The target is a MoaF-like domain-containing protein from Stenotrophomonas, and the binder is a nanobody; residues in both are numbered sequentially along the chains shown.

Target sequence: MRTLRPFAALILACAPLGAWACSPTGYPGTGQTMLSDFDNGAFLIHFHDDGCTASFWGVSGDAIGNDNTVEYAYTPMGAGLHRLTWVAFKPEKVVFANVVHIQNWNTCMVYSSLSKPDMTFVHWQGPQIRNWDSTSDSVACPGTRMPPPEGGDLAG

Starting nanobody sequence: QVQLVESGGGPVEAGGSLRLSCAASGRTSDGNIMAWFRQAPGKEREFLSVLILGIDWTSIADSVKGRFTMSRDPAKITVYLQMNGLKPEDTAVYYCAALDIEPGSRPGGGKLKYDWGQGTQVTVSS

Predicted structure:
């Protein structure tokens, strides 16, 4: 007599809340923190090492209070132009927009286009400052550089 | 990992001035980005100012623009908040913060996070 044994249960290891894993986009700014100094407000933006998420923190003007983390798509446009696209959501209500950034790494400018379902369109642009701690000249988009703090870093 | 110590708070008469200091020690992850916040009783923390130490870039919130100025000591990891024309509504605990990037998690990547000082009380009397 042979008993049919149930198969072993499949175990979901490390299934975090949200259960999402985006794939690296190939964006060359991965791992960098940039300042997008838009004419209506500035954001600090960090492109995480996963190559597909970015976090931003509003630090001037209309940007203040607008912190978020997004999954972005990246398309190289050639000739030093980089396009990033994401969908923005708000927690209290499902108000989302499609956001496109065009970064021109030759002119050190970033252009933002935001399209909302209610036919509202918002366009911001301004200087992009990146790699302020890097020695790479191809990515040096200046703010006014300052010398490093005395002692070189905060580690004692 | 970074230690932040605010000083320079205290009582002041309306119309007076104070300069707050924040001394940083230890290691930050990246960017050397320092900020000032305040929290009045019963209110949420309010962003006031940010300075990126690696470049000469700073920002001041509109609510205090023209009265408050953020600066740094060129020789040290010390930032200041110069507060002029103080009003009773400026009474709050003032916090220094360092922006730190939390290591990426799977899935979802890393997150921005603040390392906070313990705060310094500013009390503006009429």
């Amino acid at each position: 007599m042979r008993t049919l044994r149930p198969f072993a249960a499949l175990i979901l290891a490390c299934a975090p809340l949200g259960a999402w894993a985006c794939s690296p986009t190939g964006y060359p700014g991965t791992g960098q923190t940039m300042l997008s100094d838009f004419d209506n407000g500035a954001f600090l933006i960090h492109f995480h090492d996963d190559g597909c998420t970015a976090s931003f923190w509003g630090v001037s003007g209309d940007a203040i209070g607008n912190d978020n983390t997004v999954e972005y798509a990246y398309t190289p446009m050639g000739a030093g132009l980089h396009r990033l696209t994401w969908v923005a959501f708000k927690p209290e209500k499902v108000v989302f927009a499609n956001v496109v950034h065009i970064q021109n790494w030759n002119t050190c400018m970033v252009y933002s286009s935001l399209s909302k379902p209610d036919m509202t369109f918002v366009h911001w642009q301004g200087p992009q400052i990146r790699n302020w701690d890097s020695t790479s000249d191809s990515v040096a988009c200046p703010g006014t550089r300052m010398p490093p703090p005395e002692g070189g870093d905060l580690a004692g | 990992q970074v230690q932040l110590v605010e000083s320079g708070g205290g009582p002041v008469e309306a119309g007076g001035s104070l300069r707050l200091s924040c001394a940083a020690s230890g290691r930050t992850s990246d960017g050397n980005i320092m900020a000032w916040f305040r929290q009045a009783p019963g209110k949420e923390r309010e962003f006031l100012s940010v300075l990126i130490l690696g470049i000469d870039w700073t920002s001041i919130a509109d609510s205090v623009k023209g009265r408050f100025t953020m600066s740094r000591d060129p020789a040290k990891i010390t930032v200041y908040l110069q507060m002029n024309g103080l009003k009773p509504e400026d009474t709050a605990v003032y916090y220094c913060a360092a922006l730190d990037i939390e290591p990426g998690s799977r899935p979802g990547g890393g997150k921005l996070k603040y390392d906070w000082g313990q705060g310094t009380q500013v009390t503006v009397s009429s």

Every structure here is a model, and every effect on binding comes from a computed interface score, not from an experiment.

The first design combined p.Ile55Phe, p.Asp56Tyr and p.Ser59Thr, all in CDR2. In the starting nanobody, Ile55 packed against the target's Ile129 and Trp132, Asp56 had no lasting contact, and Ser59 only grazed Ser60. Together the mutations were predicted to be neutral, so the start remained the running best. Phe55 spread over Thr33, Met34, Leu35, Leu44, Ile129 and Asn131, while Tyr56 reached Trp132 and Pro148. The binder also shifted, and Ile52 and residue 55 both lost Trp132, which may have offset the larger aromatic surface.

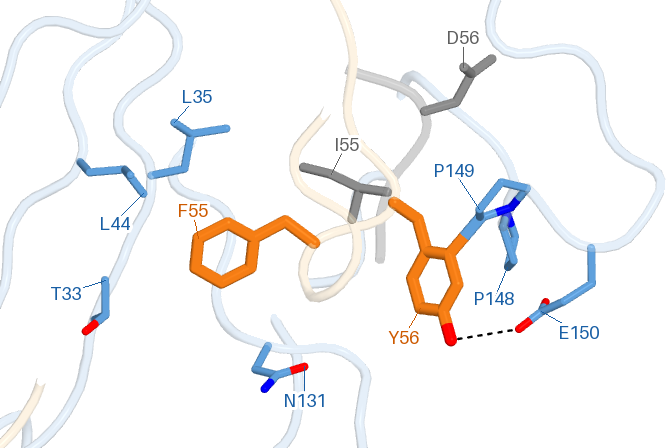
p.Ile55Phe and p.Asp56Tyr near the target's Leu35, Leu44, Asn131 and Pro148, with the old side chains in gray, the new ones in orange and the target in blue. Dashes in these pictures mark polar contacts in a single prediction; the text goes by what most predictions agree on, which may be fewer bonds.

Next, still on the starting sequence, came p.Asn32Gly in CDR1, p.Ile55Val in CDR2 and p.Ile101Met in CDR3. Asn32 and Ile101 had no steady target contacts; Ile55 lay on Ile129 and Trp132. Computed binding went down, and the design was set aside. Val55 kept both of its neighbors and Met101 gained His46, so the contacts do not explain the loss.

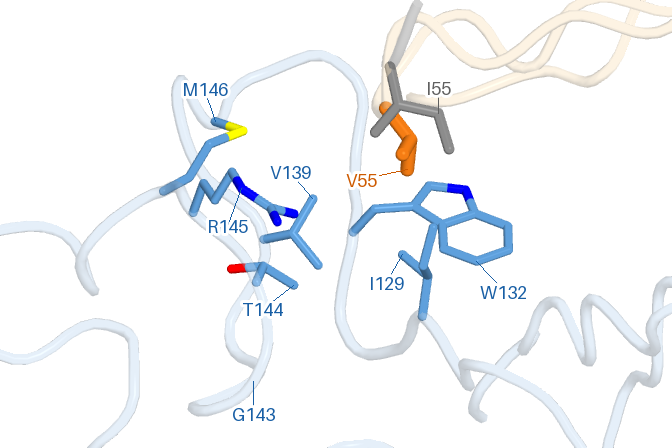
p.Ile55Val beside the target's Ile129, Trp132 and Val139.

A third design on the same background carried p.Ile33Thr in CDR1, p.Ile55Asn in CDR2 and p.Leu99Val in CDR3. Ile33 packed on the target's Leu44 and Ile55 on Ile129 and Trp132, whereas Leu99 touched nothing steadily. The modelled interface deteriorated severely, leaving the start in place. The prediction did not settle on a trustworthy arrangement, so no new contacts can be read from it. A plausible inference is that polar Thr33 and Asn55 were poor replacements for two nonpolar side chains buried against the target.

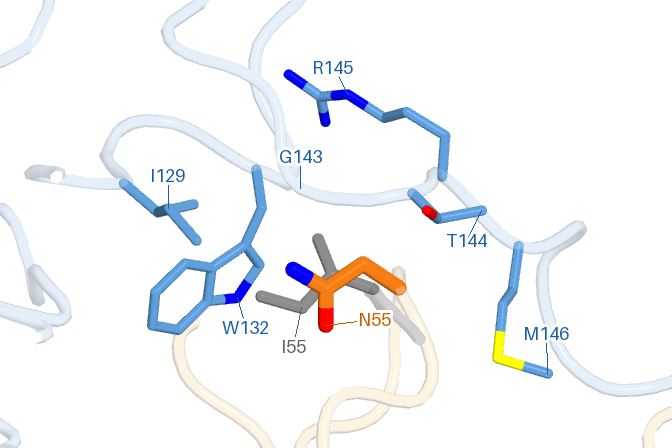
p.Ile55Asn laid onto the earlier design's pose, near the target's Ile129, Trp132 and Arg145.

The following design joined p.Gly31Asn in CDR1 to p.Gly104Leu and p.Gly110Thr in CDR3. Gly31 brushed Trp132, and neither CDR3 glycine had a steady contact. The combination was predicted to be beneficial and became the running best. Leu104 now packed on the target's Leu44, His46, Ser55 and Phe56. Around it, Ser105 met His46, the backbone of Gly108 hydrogen-bonded to Thr69, and Lys111 formed a salt bridge with Asp67. Thr110 itself made no steady contact. The likeliest contribution is the nonpolar bulk of Leu104, which glycine lacks, though the three mutations were not separated.

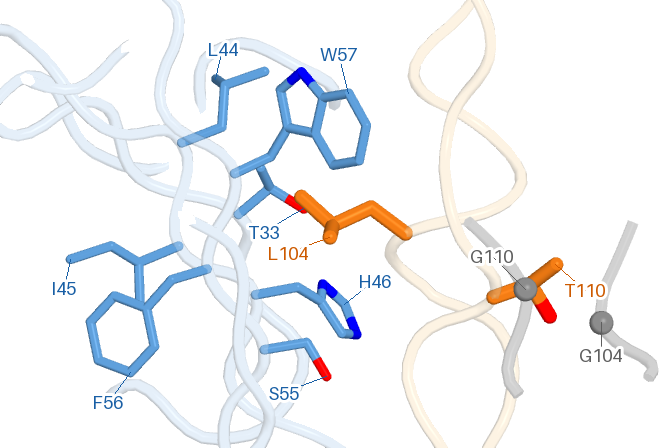
p.Gly104Leu and p.Gly110Thr, with the old binder laid onto the new pose, near the target's Leu44, His46, Ser55 and Phe56.

Building on that sequence, another design had p.Ile55Ala and p.Trp57Leu in CDR2 and p.Ser105Gly in CDR3. Ile55 packed on Trp132 and Ser105 on His46. Trp57 covered the target's Leu35, Asp37, Ala42, Val59 and Ile129, and hydrogen-bonded to Asp37. Computed binding fell sharply, so the mutations were not kept. Leu57 retained only Leu35 and Asp37, without the hydrogen bond, and Ala55 and Gly105 were left with glancing contacts. Leucine offers neither the broad aromatic surface nor the polar group of tryptophan, a probable part of the cost.

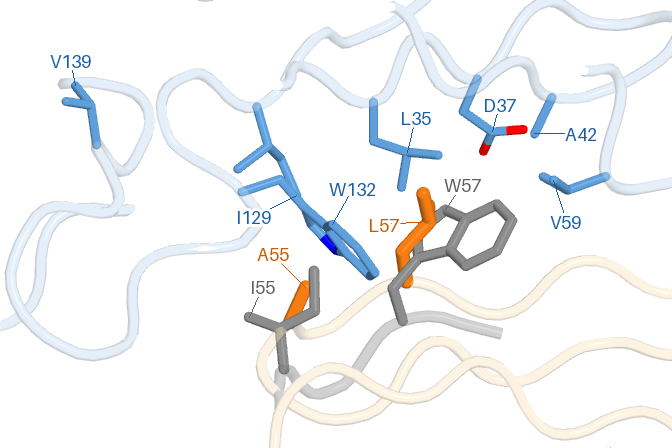
p.Trp57Leu and p.Ile55Ala near the target's Leu35, Asp37, Ala42 and Trp132.

The running best then received p.Ile55Leu in CDR2 with p.Gly108Val and p.Tyr114Asp in CDR3. Ile55 rested on Trp132, the backbone of Gly108 hydrogen-bonded to Thr69, and Tyr114 skimmed Trp57 and Ile64. This set was predicted to be strongly deleterious and was dropped. Leu55 held Trp132 and added Ile129, but Val108 lost its hydrogen bond and Asp114 lost its contacts. Leu104 also came away from Leu44, His46 and Ser55. Added bulk at position 108 may have disturbed the loop.

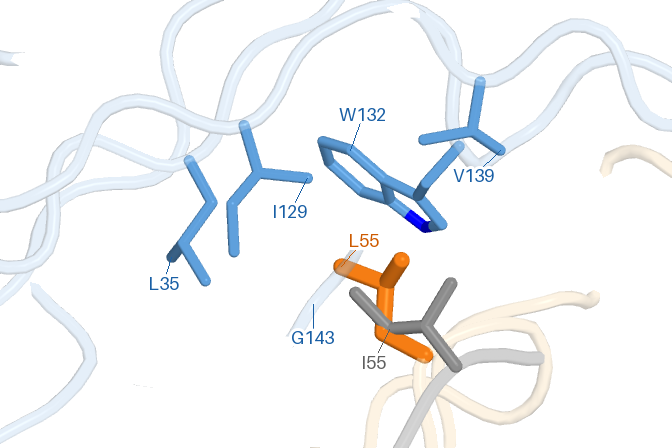
p.Ile55Leu near the target's Ile129, Trp132 and Val139.

Three CDR3 mutations followed on the same parent: p.Ile101Asn, p.Leu104Phe and p.Gly108Glu. Ile101 packed on Leu44 and Trp132, Leu104 on Leu44, His46, Ser55 and Phe56, and the backbone of Gly108 bonded to Thr69. The modelled interface deteriorated, and the parent was retained. Asn101 had no steady partner, Phe104 moved to Thr33, His46 and Trp57, and Glu108 lost the hydrogen bond. Replacing nonpolar Ile101 with a polar side chain probably contributed.

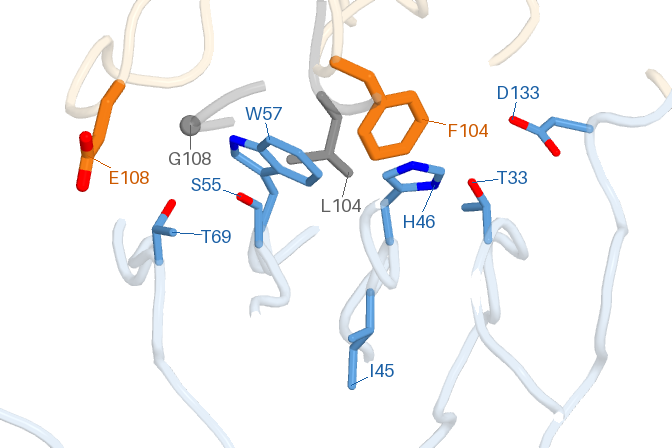
p.Leu104Phe and p.Gly108Glu near the target's Thr33, His46, Trp57 and Thr69.

In the next design, p.Asn31Ala in CDR1 accompanied p.Gly109Asn and p.Tyr114Leu in CDR3. All three original residues had only light contacts: Asn31 with Asp133, Gly109 with His48, Ser55 and Thr69, and Tyr114 with Trp57 and Ile64. Computed binding dropped by a large margin, and none of the changes was carried forward. Every one of those light contacts vanished. The salt bridge between the binder's Lys111 and the target's Asp67 broke as well, and losing that pairing of opposite charges may have weakened the predicted interface.

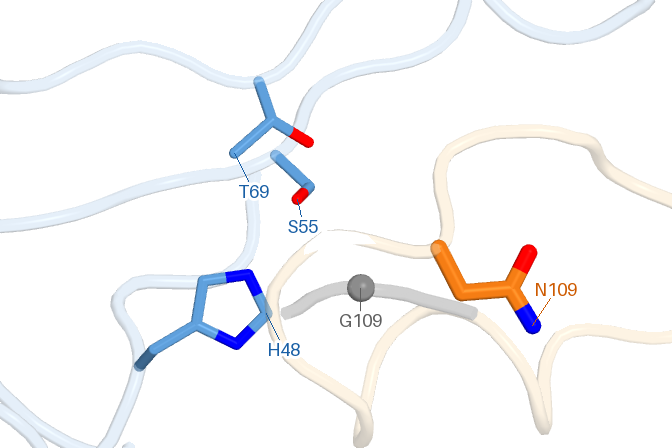
p.Gly109Asn near the target's His48, Ser55 and Thr69.

The running best was next given p.Ile55Val and p.Trp57Ile in CDR2, plus p.Leu104Val in CDR3. Ile55 sat on Trp132; Trp57 covered Leu35, Asp37, Ala42, Val59 and Ile129 and hydrogen-bonded to Asp37; Leu104 packed on Leu44, His46, Ser55 and Phe56. The outcome was a severe predicted loss, and the parent stood. The model gave no reliable placement of the new residues. All three side chains were smaller than those they replaced, which suggests a loss of packing that the model could not recover.

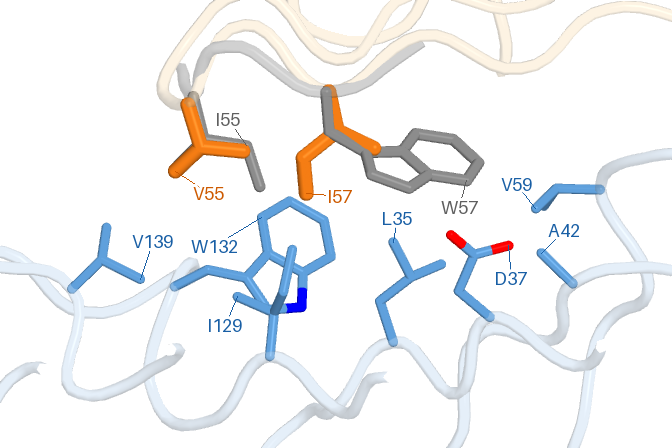
p.Trp57Ile and p.Ile55Val laid onto the earlier design's pose, near the target's Leu35, Asp37, Ala42 and Trp132.

Another design brought together p.Asn31Ile in CDR1, p.Gly54Ser in CDR2 and p.Arg106Gln in CDR3. Asn31 grazed Asp133, Gly54 had no steady contact, and Arg106 skimmed His48. The modelled interface improved, and this became the new running best. The side chain of Ser54 hydrogen-bonded to the backbone of the target's Trp132, and Tyr114 now packed on Trp57. Ile31 touched nothing steadily, while Gln106 still skimmed His48. The polar hydroxyl gained at position 54 is a reasonable explanation, but the other two mutations cannot be excluded.

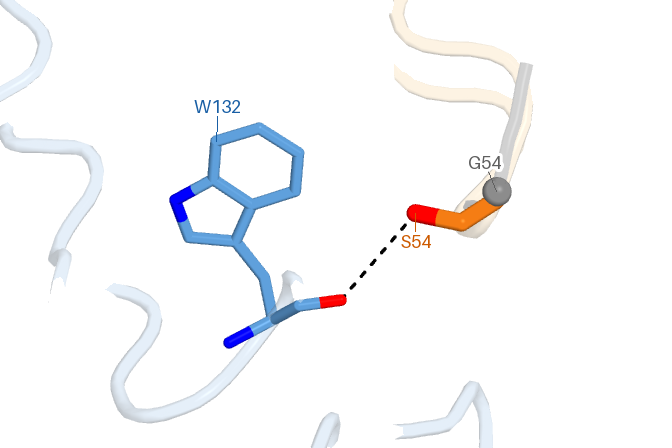
p.Gly54Ser, with the old binder laid onto the new pose, near the target's Trp132.

From this new parent, one design reverted CDR1 with p.Ile31Asn and altered CDR3 with p.Ile101Leu and p.Ser105Gly. Ile31 had no steady contact, Ile101 packed on Leu44 and Trp132, and Ser105 packed on His46. The trio was predicted to be deleterious, and the parent was kept. Leu101 held Trp132 but lost Leu44, and Asn31 found no partner. Gly105 only brushed His46, as expected for a residue with no side chain to cover it.

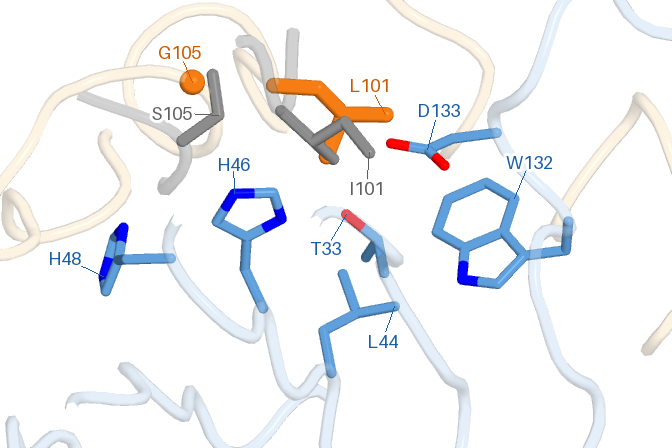
p.Ile101Leu and p.Ser105Gly near the target's Leu44, His46 and Trp132.

The next combination was p.Ile31Asn in CDR1, p.Ile52Leu in CDR2 and p.Lys111Gly in CDR3. Ile52 packed on Leu35 and Trp132, while Ile31 and Lys111 lacked steady contacts. Computed binding went down, so these changes were discarded. Leu52 kept its two neighbors and added Leu44, and Gly111 lightly touched His48 and Ser55. Elsewhere, Ile101 lost Trp132 and Leu104 lost Leu44, but Ile33 gained both. This mixture of gains and losses does not clearly explain the result.

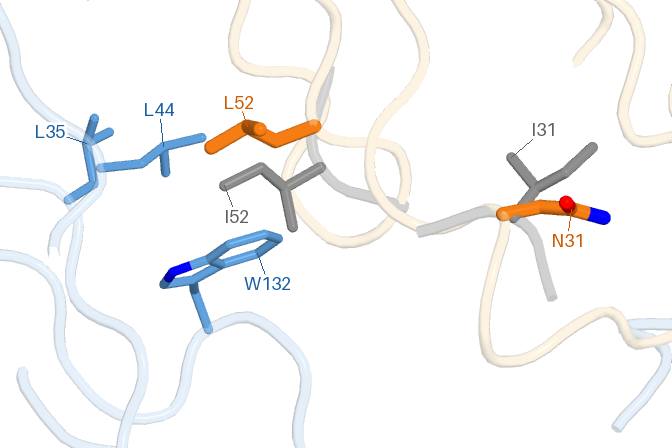
p.Ile52Leu and p.Ile31Asn near the target's Leu35, Leu44 and Trp132.

A related design kept Lys111 and paired p.Ile31Asn and p.Ile52Leu with p.Asp30Ser, also in CDR1. Asp30 and Ile31 had no steady contacts, and Ile52 again lay on Leu35 and Trp132. Here the modelled interface deteriorated heavily, and the running best did not change. Asn31 packed on Asp133 and Leu52 held its original neighbors. In CDR3, however, Leu104 left Leu44, Ser105 left His46 and Tyr114 left Trp57. That loosened packing is the likeliest source of the drop, though no single mutation can be blamed.

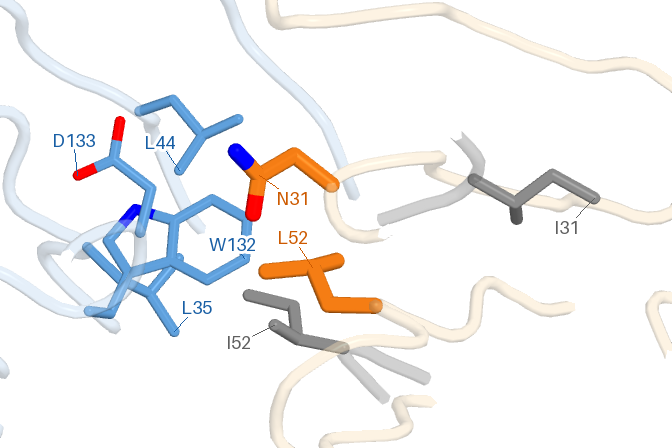
p.Ile52Leu and p.Ile31Asn near the target's Leu35, Leu44, Trp132 and Asp133.

Two CDR2 mutations, p.Asp56Glu and p.Thr58Val, were then tried with p.Gly109Glu in CDR3. Asp56 grazed Arg145, Thr58 had no steady contact, and Gly109 lightly touched His48, Ser55 and Thr69. The set was predicted to be deleterious and went no further. None of the three new residues made a steady contact. With so little at stake in the original contacts, the model offers no firm reason.

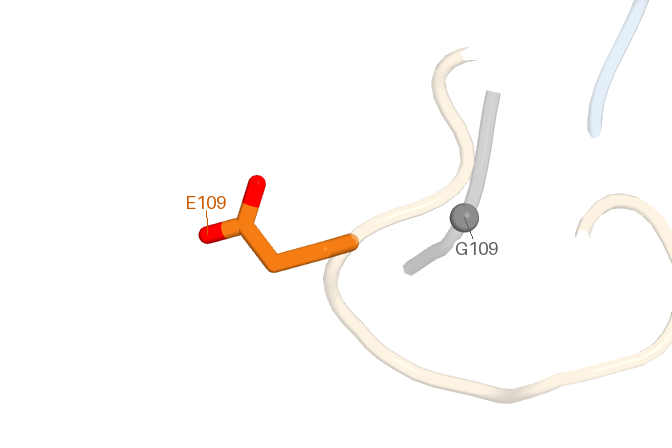
p.Gly109Glu, with no target residue close enough to be drawn.

CDR2 alone was changed in the next design, with p.Val50Ile, p.Leu51Phe and p.Asp56Asn. Val50 brushed Val59 and Ser60, Leu51 made no steady contact, and Asp56 grazed Arg145. Computed binding fell steeply, and the parent was retained. Ile50 packed on Val59, but Asn56 lost Arg145. The binder shifted, costing Leu104 its contacts with Leu44 and His46, and Leu99 its contact with Trp57. Phe51 still touched nothing steadily; its extra bulk may have been hard to accommodate.

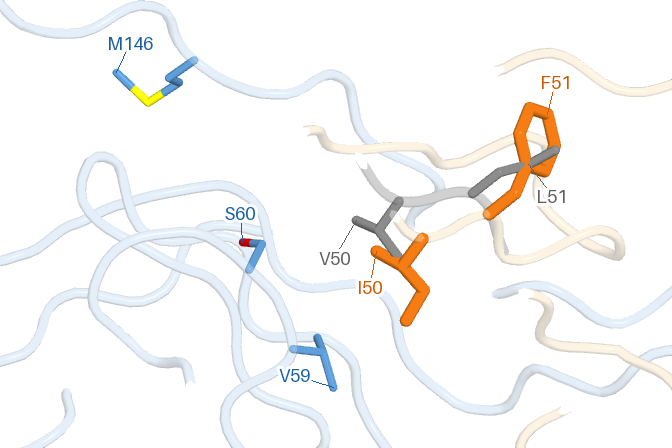
p.Val50Ile and p.Leu51Phe near the target's Val59, Ser60 and Met146.

The following design comprised p.Ser59Glu in CDR2 with p.Gly108Ala and p.Leu112Gly in CDR3. Ser59 skimmed Ser60, Gly108 lightly touched His48, Ser55 and Thr69, and Leu112 packed on Trp57. The predicted effect was strongly deleterious, and the mutations were rejected. Glu59 packed on Ser60, but Ala108 kept only a light touch on Thr69, and Trp57 of the binder lost its hydrogen bond to Asp37. Gly112 barely met the target's Trp57, consistent with the loss of a nonpolar side chain.

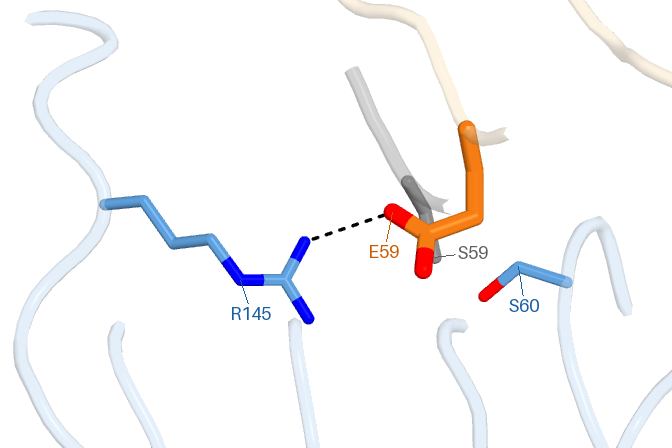
p.Ser59Glu near the target's Ser60 and Arg145.

Another design had p.Leu51Met in CDR2 and p.Leu104Gly and p.Pro107Ile in CDR3. Leu51 had no steady contact, Leu104 packed on Leu44, His46, Ser55 and Phe56, and Pro107 brushed His48. The modelled interface was essentially unchanged, so the running best stayed as it was. Gly104 retained only slight contacts, whereas Ile107 packed on Thr69, Val70 and Glu71. The new nonpolar side chain at 107 may have compensated for the one removed at 104.

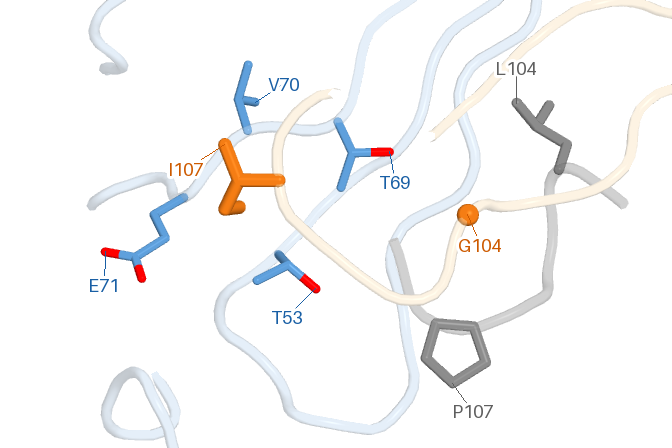
p.Leu104Gly and p.Pro107Ile, with the old binder laid onto the new pose, near the target's Thr69, Val70 and Glu71.

On the same parent, p.Ile52Leu in CDR2 was combined with p.Leu99Ala and p.Gly109Tyr in CDR3. Ile52 packed on Leu35 and Trp132, Leu99 on Trp57, and Gly109 lightly touched His48, Ser55 and Thr69. Computed binding went up, and this design replaced the running best. Leu52 added Leu44, Tyr109 packed on Asn68, and Ala99 lost its contact. Ile33 and Pro103 both gained Trp57. Large, aromatic Tyr109 probably supplied useful contact surface, but its effect was not isolated.

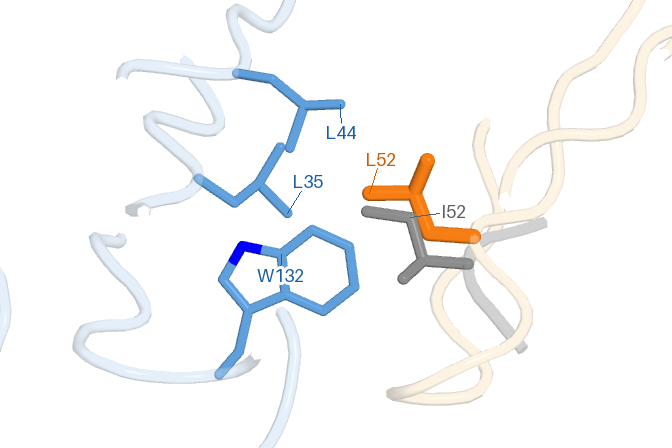
p.Ile52Leu near the target's Leu35, Leu44 and Trp132.

That was the best design overall, with a modelled interface far better than the start's. It differs from the start by p.Gly31Ile, p.Ile52Leu, p.Gly54Ser, p.Leu99Ala, p.Gly104Leu, p.Arg106Gln, p.Gly109Tyr and p.Gly110Thr.

Final nanobody sequence: QVQLVESGGGPVEAGGSLRLSCAASGRTSDINIMAWFRQAPGKEREFLSVLLLSIDWTSIADSVKGRFTMSRDPAKITVYLQMNGLKPEDTAVYYCAAADIEPLSQPGYTKLKYDWGQGTQVTVSS

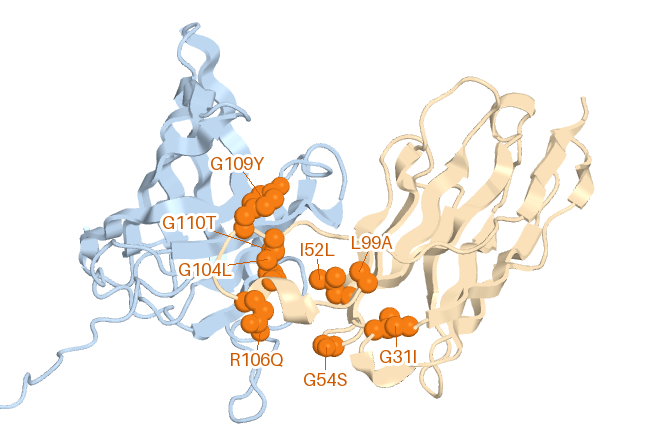
The whole final complex, with the target in pale blue, the binder in pale orange and the side chains that differ from the start as orange spheres.

The predictions favor a nanobody that covers the target's Leu35, Leu44, Trp57 and Trp132 with nonpolar side chains and adds a few polar contacts around them. In CDR2, Trp57 looks central: it packs on Leu35, Asp37 and Ala42 and hydrogen-bonds to Asp37, and both designs that replaced it with a smaller aliphatic residue fell sharply. Ile55 is also best kept, since Ala, Val, Leu and Asn all appeared in losing combinations and Phe in a neutral one. Leu52 suits Leu35, Leu44 and Trp132, but it succeeded only alongside Ala99 and Tyr109. Ser54 is a promising polar partner for Trp132.

In CDR1, nonpolar Ile33 fits Leu44 and Trp57; its one polar replacement was in a failed design. In CDR3, Ile101 and Leu112 merit keeping as nonpolar contacts, and Ser105 as cover for His46. Leu104 is favored over Phe or Val, although Gly104 was tolerated together with Ile107. Gly108 seems best left without a side chain, its backbone bonding to Ser55 and Thr69. At 109, Tyr was in an improved design, Asn and Glu in poorer ones. Because every design combined mutations, these remain preferences to test singly, not settled rules.